# Designing a helical minibinder against an archaeal metallophosphoesterase

This site pairs exposed aromatic and aliphatic side chains with a rim of lysines and acidic residues. A binder has to cover the greasy surface without stranding the charges beside it. The target is a metallophosphoesterase from a Candidatus Woesearchaeota archaeon, and the binder is a 79-residue minibinder. All structures here are computed, and every effect on binding is inferred from them, not measured.

Target sequence: MIEFKDLGIFVNDTLIISDLHIGYEAYLNRKGILVPRTMFEKQKKKIIALLKSLKPKLVIFNGDIKHEFGIISSQEWNDTYDLIDMVKRVSKLIFIKGNHDKITEVIAKKKDVDVFDKYIIDDVLICHGDFIPDEVDDKKIKNIIIGHEHPAIFLREDAKAEKYKCFLKTKFKCKNLYVLPSFNLANEGTDVTSERLLSPFLKDAKEFEITITQDGELFNFGNVKRDVI

Starting binder: MTERERRRAMRKERRKFRQNQRELRQLLRQLQALLAYFERTGTGEPQYVRFIRETIEYIPRLMVKDTAQYEERMRRLRQ

Predicted structure:
């Protein structure tokens, strides 16, 4: 059974989280956008809570662990090592490759973390979502889990409009397709009702079942149609 | 797969390979410059500097592996 838990998916004793983007707040600061430097500690606290609650046998970091391609700062390097060590203390950890993750692959090698293009657990195929693996055509695969898209939904209440991170559920080749929100706490993501979607899995999608996630609480918003030309 | 589809797939694979090689070369150059700075100034945390040095040695092996995987994918597409 595929369960949504905070910003992750839990299935077959496996916790899957996506698109951490370590270094995003530093990137924004360099662009002149002043944001609090607490994102990593909040990410870490959320992951600790998930590990304590779920006690997974396997943790998967699904794509885009580092925000930018290129040089990793000393602080980003320390944060990544700390996170890997923290998870490995209590669970097996693997990475699934994302966009612009070359330095992260090197870190994984040095920390004895296996890196895959995709991963299969029973009838569930997990991949980042920037390409479609051949395995989607395997009859044994009934469920597909991706990240990459950073789904959010834009809601208006009174005079205020806010984006909320969300999970998407839809169909791809007659299989269930689940899209994780990003674990990037400095950015809510892409409004899936109106913005252009990146993933080849989603290019023809016209309708999603949306579950909003906020502060550890889940709300099934229901089905929403895309209105993008 | 049609001949048209095969040719398109091969062009896509070649473009992806060339981009990946450019990115790895760029990363290598950036790390070499950073290491030279640390060695010239005597600055940088020792463990971080060691990571940089080791990564500089590792990237060429990644580039070779990437080339081999690319050549295998292209061979399969030509069939």
């Amino acid at each position: 059974m595929i369960e949504f838990k905070d910003l992750g998916i839990f299935v077959n004793d496996t916790l899957i989280i996506s698109d951490l983007h370590i270094g995003y707040e530093a990137y924004l600061n360099r662009k002149g956008i002043l944001v609090p430097r607490t994102m990593f500690e909040k990410q870490k606290k959320k992951i600790i809570a998930l590990l304590k609650s779920l006690k997974p046998k396997l943790v998967i970091f699904n794509g885009d662990i580092k925000h930018e391609f290129g040089i990793i700062s000393s602080q980003e390097w320390n944060d990544t090592y700390d996170l890997i060590d923290m998870v490995k203390r209590v669970s097996k950890l693997i990475f699934i490759k994302g966009n612009h993750d070359k330095i992260t692959e090197v870190i994984a090698k040095k920390k004895d973390v296996d890196v895959f293009d995709k991963y299969i657990i029973d009838d569930v195929l997990i991949c980042h979502g920037d390409f479609i693996p051949d395995e989607v055509d395997d009859k044994k695969i009934k469920n597909i889990i991706i990240g990459h898209e950073h789904p959010a939904i834009f809601l208006r209440e009174d005079a205020k409009a806010e984006k909320y991170k969300c999970f998407l559920k839809t169909k791809f080749k007659c299989k269930n397709l689940y899209v994780l929100p990003s674990f990037n706490l400095a950015n809510e993501g892409t409004d899936v009702t109106s913005e252009r979607l990146l993933s080849p899995f989603l290019k023809d999608a016209k309708e999603f079942e949306i579950t909003i996630t906020q502060d550890g609480e889940l709300f099934n918003f229901g089905n929403v149609k895309r209105d993008v030309i | 797969m049609t001949e048209r589809e095969r040719r398109r797939a091969m062009r896509k694979e070649r473009r992806k390979f060339r981009q990946n090689q450019r990115e790895l070369r760029q990363l290598l150059r950036q790390l070499q410059a950073l290491l030279a700075y640390f060695e010239r100034t005597g600055t940088g945390e020792p463990q971080y500097v060691r990571f940089i040095r080791e990564t500089i040695e590792y990237i060429p092996r990644l580039m070779v592996k990437d080339t081999a995987q690319y050549e295998e994918r292209m061979r399969r597409l030509r069939q």

Binder helix 1 initially runs past the target's Phe69, Ile71 and Lys102, while helix 2 lies across its Trp77, Val106 and Lys110. Each mutant is built on the running best and compared with it.

## The two helical faces

Glu23Phe + Gln30Glu changes helix 1 residues that rest against the target's Phe69 and Ile71, respectively. This mutant's affinity is estimated to be far lower than that of the running best. It has no reliable pose, so contacts cannot explain the loss, though a new charge beside nonpolar Ile71 could be costly.

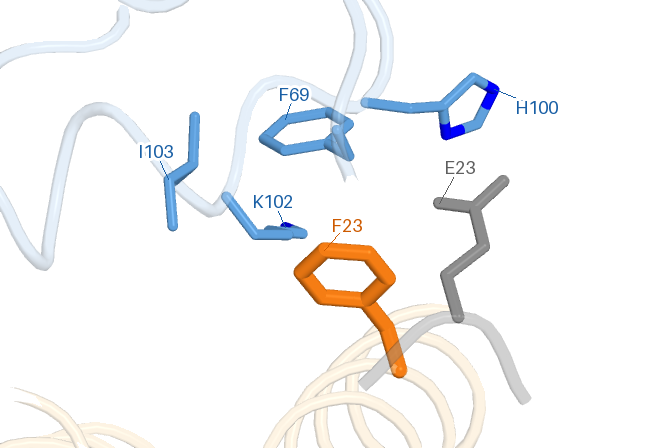
Glu23Phe near target Phe69, His100, Lys102 and Ile103, with the old side chain gray, the new one orange and target residues blue. In every panel, a dashed line is a polar contact in that particular model; some don't hold up in repeat predictions, and the text doesn't count them.

Thr55Tyr + Glu57Asp alters helix 2, where Thr55 touches target Val106 and Glu57 has no lasting partner. Judged against the running best, the pair confers greatly diminished predicted binding. The binder cannot be placed with confidence. Tyrosine may crowd this version of the interface, and aspartate is a poorer helix former than glutamate.

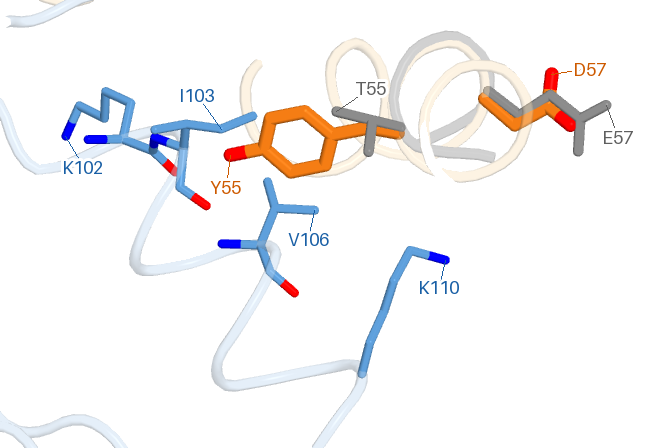
Thr55Tyr + Glu57Asp laid onto the earlier pose, with target Lys102, Ile103, Val106 and Lys110.

Asn20Gln + Gln47Ala replaces a helix 1 hydrogen bond partner of target Lys102 and a helix 2 neighbor of target Trp77. Following these edits, the modelled complex is about equally stable. Both new residues only graze those partners, but binder Leu31 now meets Ile71 and binder Asp66 pairs with Lys102, perhaps compensating. The starting design stays.

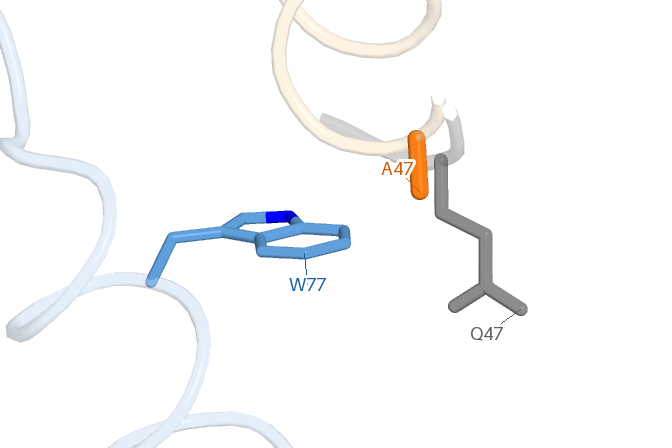
Gln47Ala beside target Trp77.

Glu23Tyr + Leu31Pro changes the helix 1 contact with target Phe69 and a leucine that just brushes target Ile71. With both in place, the binder is expected to bind worse. No dependable pose emerges. Proline probably disrupts the helix, which makes the tyrosine hard to judge.

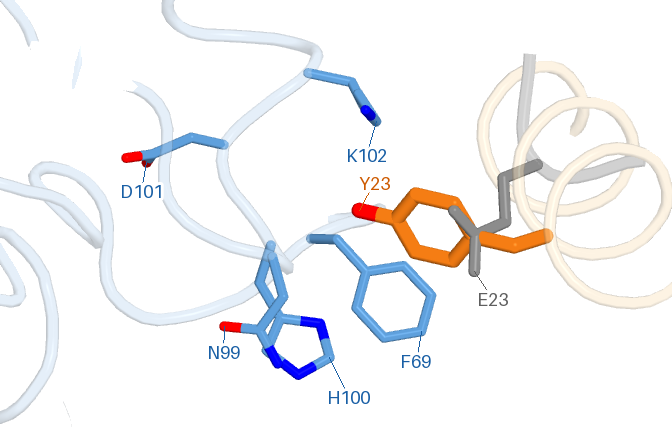
Glu23Tyr near target Phe69, Asn99, His100, Asp101 and Lys102.

## The polar rim and the connecting loop

Glu54Asp shortens a helix 2 residue that forms a salt bridge with target Lys110. As far as predicted binding goes, the edit is roughly neutral and is not kept. Aspartate preserves the bridge, suggesting that either length can reach the flexible lysine.

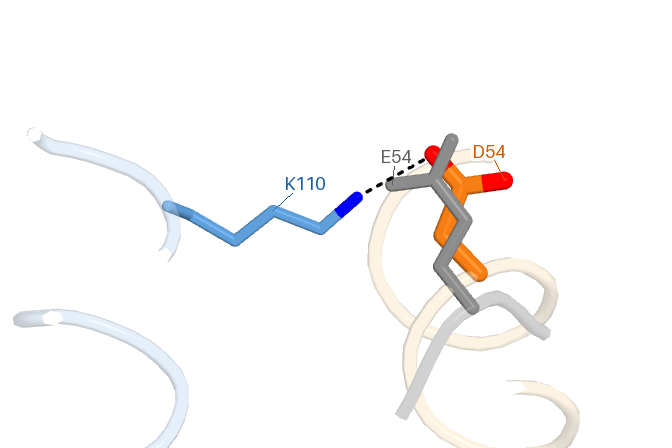
Glu54Asp beside target Lys110.

Asn20Ala + Glu45Arg replaces the hydrogen bond partners of target Lys102 and Asn78, the latter in the binder's loop. Once these edits are made, the computed interaction is severely undermined. The pose becomes uncertain. Losing both polar anchors, or reversing the loop residue's charge, could be responsible.

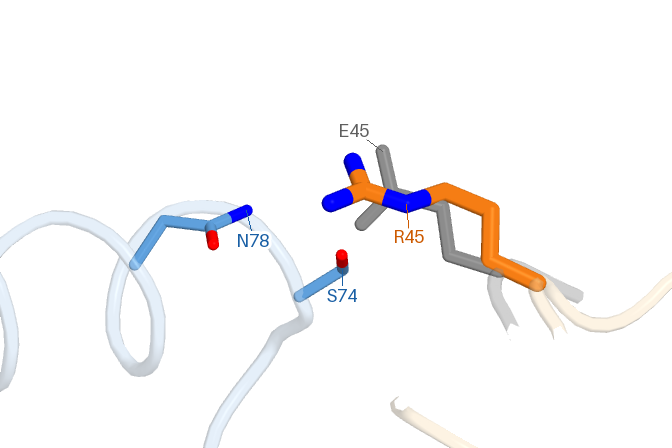
Glu45Arg laid onto the earlier pose, with target Ser74 and Asn78.

Leu24His + Glu45Asp changes a helix 1 leucine lying against target Lys102 and the same loop partner of Asn78. The mutant's affinity is estimated to be far higher, and it becomes the running best. His24 stays against Lys102, while Asp45 gives up Asn78 and merely skims target Ser74. Binder Lys12 and Lys16 gain salt bridges to target Asp134 and Asp117, and binder Glu23 meets Lys102, although the bridge from binder Glu54 to Lys110 disappears. The gain plausibly reflects a reseating of the whole binder, and neither edit can take sole credit.

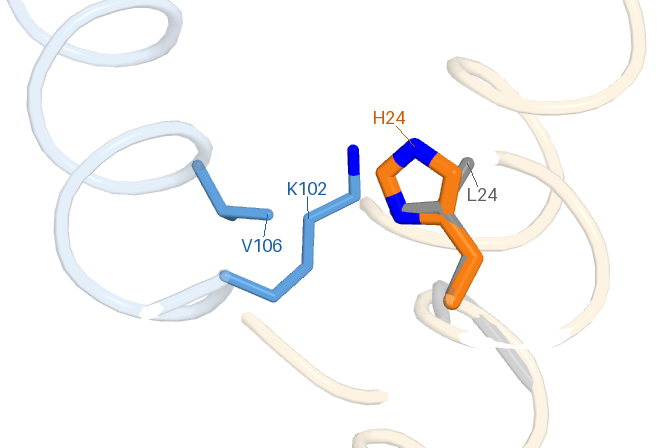
Leu24His with target Lys102 and Val106, the old binder laid onto the new pose.

## Around target Trp77 and the flanking contacts

Phe51Arg replaces a helix 2 ring that contacts target Trp77, Tyr81, Ile107 and Lys110. Judged against the running best, it confers improved predicted binding and is carried forward. Arg51 still lies against both aromatics and adds a hydrogen bond to target Asn78, while binder Ile52 and Thr55 move onto Trp77. Arginine probably suits this spot because its flat, charged tip can both lie against rings and donate hydrogen bonds.

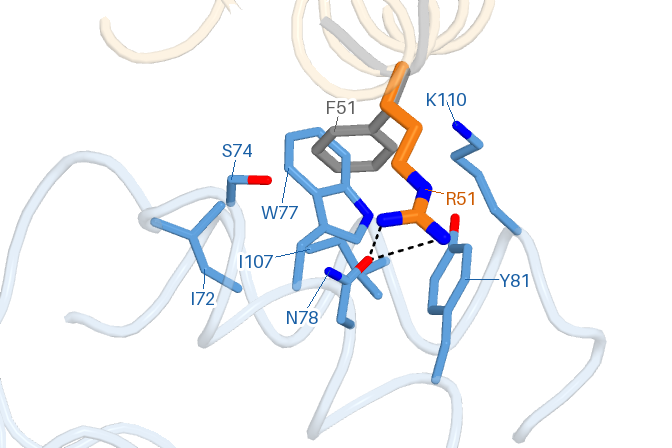
Phe51Arg among target Ile72, Ser74, Trp77, Asn78, Tyr81, Ile107 and Lys110.

Lys12Arg + Ile52Val changes the helix 1 salt bridge to target Asp134 and a helix 2 contact with target Trp77. Following these edits, the modelled complex is about as stable as before, and neither is kept. Arg12 maintains the bridge, while the shorter Val52 hardly reaches Trp77. Either cation appears to serve, and the lighter contact seems tolerable.

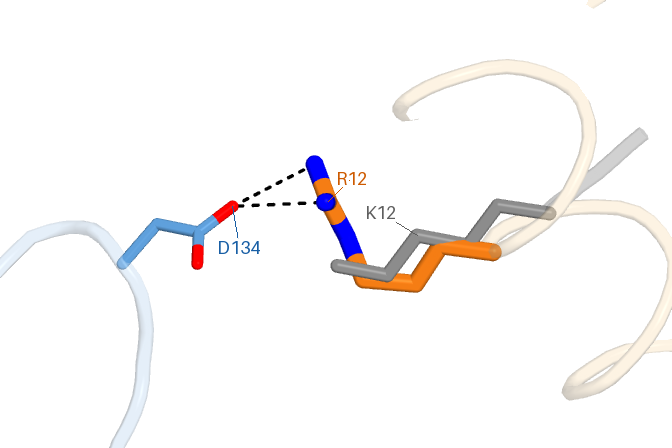
Lys12Arg beside target Asp134.

Ile52Phe + Tyr58Ala changes that Trp77 contact again, along with a helix 2 ring spanning target Val106, Lys109 and Lys110. With both in place, the binder is expected to bind far worse. Phe52 reaches target Ile71 as well as Trp77, but Ala58 retains only Lys110. Uncovering Val106 and the aliphatic stem of Lys109 is a likely cost, though Phe52 may contribute.

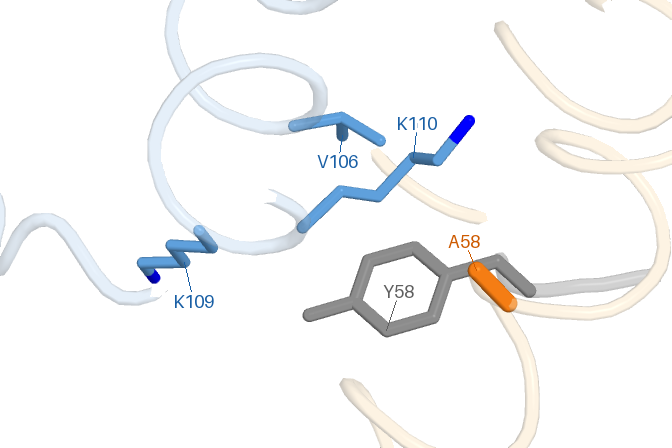
Tyr58Ala with target Val106, Lys109 and Lys110.

Ile52Glu puts an acid in place of the isoleucine against target Trp77. As far as predicted binding goes, it is detrimental. Glu52 still touches the ring, but binder Gln30 loses target Ile71 and binder Tyr48 loses target Ser73. A carboxylate probably pays to shed water here without finding a countercharge.

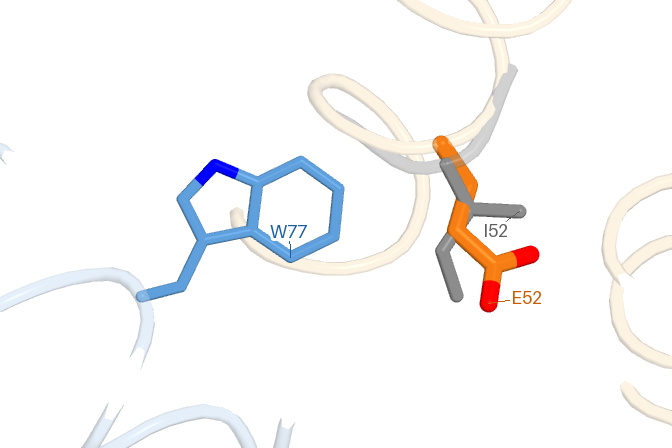
Ile52Glu beside target Trp77.

Lys16His + His24Trp alters helix 1, where Lys16 now only grazes target Asp117 and His24 rests on target Lys102. Once these edits are made, the computed interaction is weakened. His16 finds no steady partner. Trp24 spreads over target Lys102, Glu105 and Val106, but binder Leu27 loses Val106, and binder Ile52 and Thr55 leave Trp77. The large ring may lever the binder away from its other contacts.

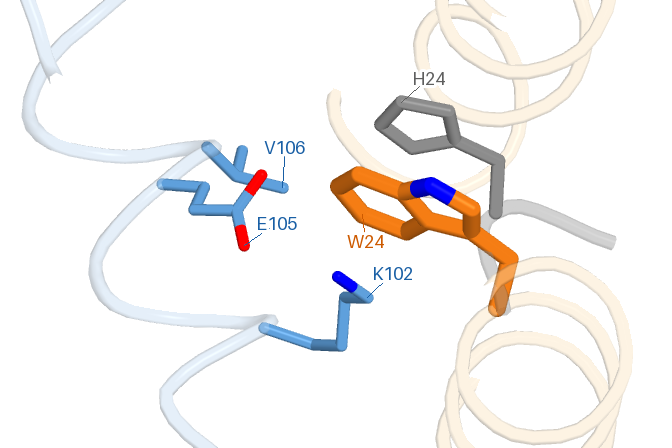
His24Trp with target Lys102, Glu105 and Val106.

Tyr48Phe + Ile52Phe changes two helix 2 neighbors of target Trp77. Tyr48 also touches target Ser73 and Ser74 and hydrogen bonds to the backbone of target Ile72. The mutant's affinity is estimated to be lower than that of the running best. Both new rings contact Trp77, but Phe48 loses the backbone bond and Ser73, and the bridge from binder Lys12 to target Asp134 breaks. New polar contacts from binder Arg51 and Thr55 evidently do not compensate. The missing hydroxyl is a likely cause, although Phe52 is not tested alone.

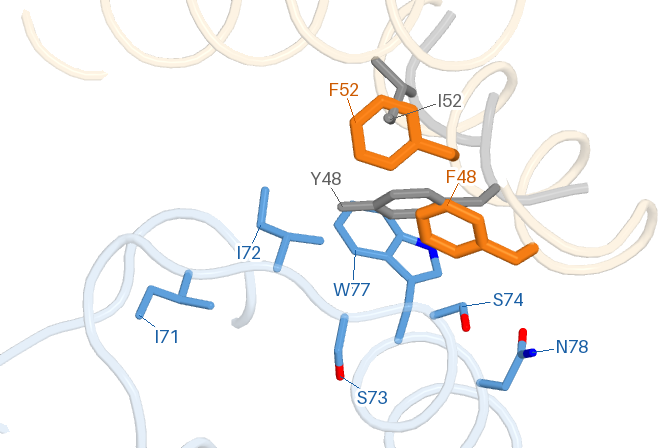
Tyr48Phe + Ile52Phe with target Ile71, Ile72, Ser73, Ser74, Trp77 and Asn78.

## Along the target helix from Lys102 to Lys110

Thr55Phe + Asp66Glu alters helix 2. Thr55 touches target Trp77 and hydrogen bonds to target Lys110, while Asp66 scarcely reaches target Lys109. Judged against the running best, the pair confers improved predicted binding and is carried forward. Phe55 nestles among target Trp77, Tyr81, Ile103, Val106, Ile107 and Lys110. Glu66 forms a salt bridge with Lys109, despite approaching the like charge of target Glu105. Both burial and charge pairing may contribute. The earlier Tyr55 mutant carried an extra hydroxyl, a different second edit and Phe51, so replacing Phe51 may have freed room for a ring.

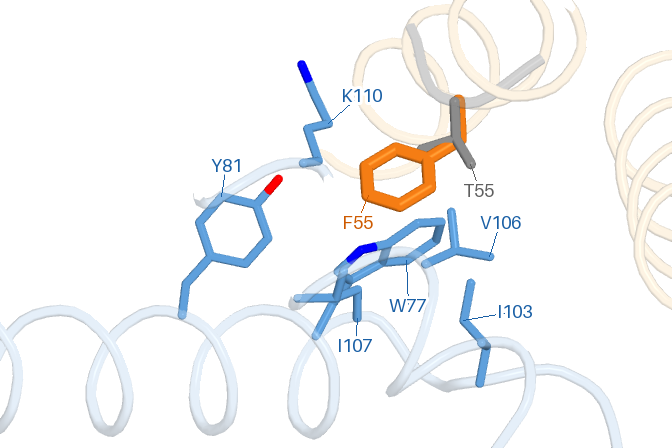
Thr55Phe among target Trp77, Tyr81, Ile103, Val106, Ile107 and Lys110.

His24Asp changes the helix 1 residue resting on target Lys102. Following the edit, the modelled complex is about equally stable, so histidine stays. Asp24 forms a salt bridge with Lys102 as binder Glu23 loses its own, which suggests a simple exchange of partners.

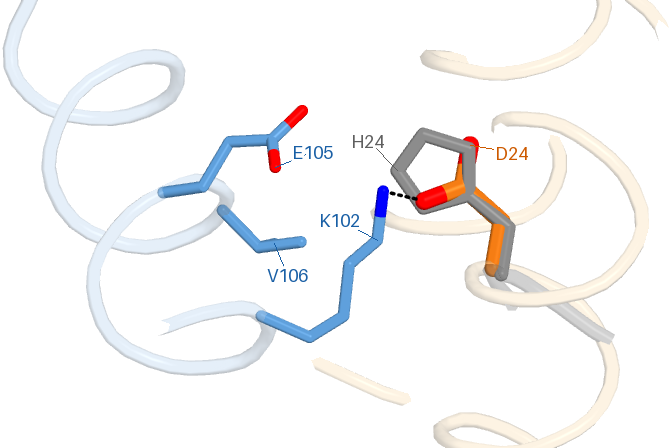
His24Asp with target Lys102, Glu105 and Val106.

## What the target wants from a binder

The best design carries Leu24His + Glu45Asp + Phe51Arg + Thr55Phe + Asp66Glu. It has a confidently modelled interface and is predicted to bind far better than the start.

Final binder: MTERERRRAMRKERRKFRQNQREHRQLLRQLQALLAYFERTGTGDPQYVRRIREFIEYIPRLMVKETAQYEERMRRLRQ

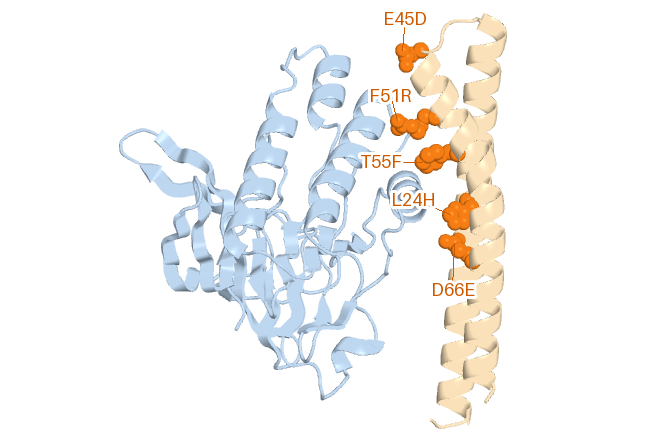
The final complex, with the target pale blue, the binder pale orange and side chains that differ from the start shown as orange spheres.

The predictions favor a core on binder helix 2. Tyr48 bonds to the target backbone, Arg51 engages target Trp77, Tyr81 and Asn78, and position 52 suits a modest aliphatic side chain. Phe55 fills the hydrophobic patch, and Tyr58 covers target Val106 and Lys110. Binder Leu27, Leu34 and Leu62 extend the nonpolar contact.

Around this core, they favor complementary polar groups: cations at binder positions 8, 12 and 16 facing target Asp134 and Asp117, Asn20 and Glu23 toward target Lys102, histidine or aspartate at 24, aspartate at 45, and Glu66 toward target Lys109.

They disfavor an acid at binder position 52. With less certainty, because the edits come in pairs, they also disfavor aromatics at 23 or 52, tryptophan at 24, proline in helix 1, arginine at 45, and removing the Tyr48 hydroxyl or the Tyr58 ring.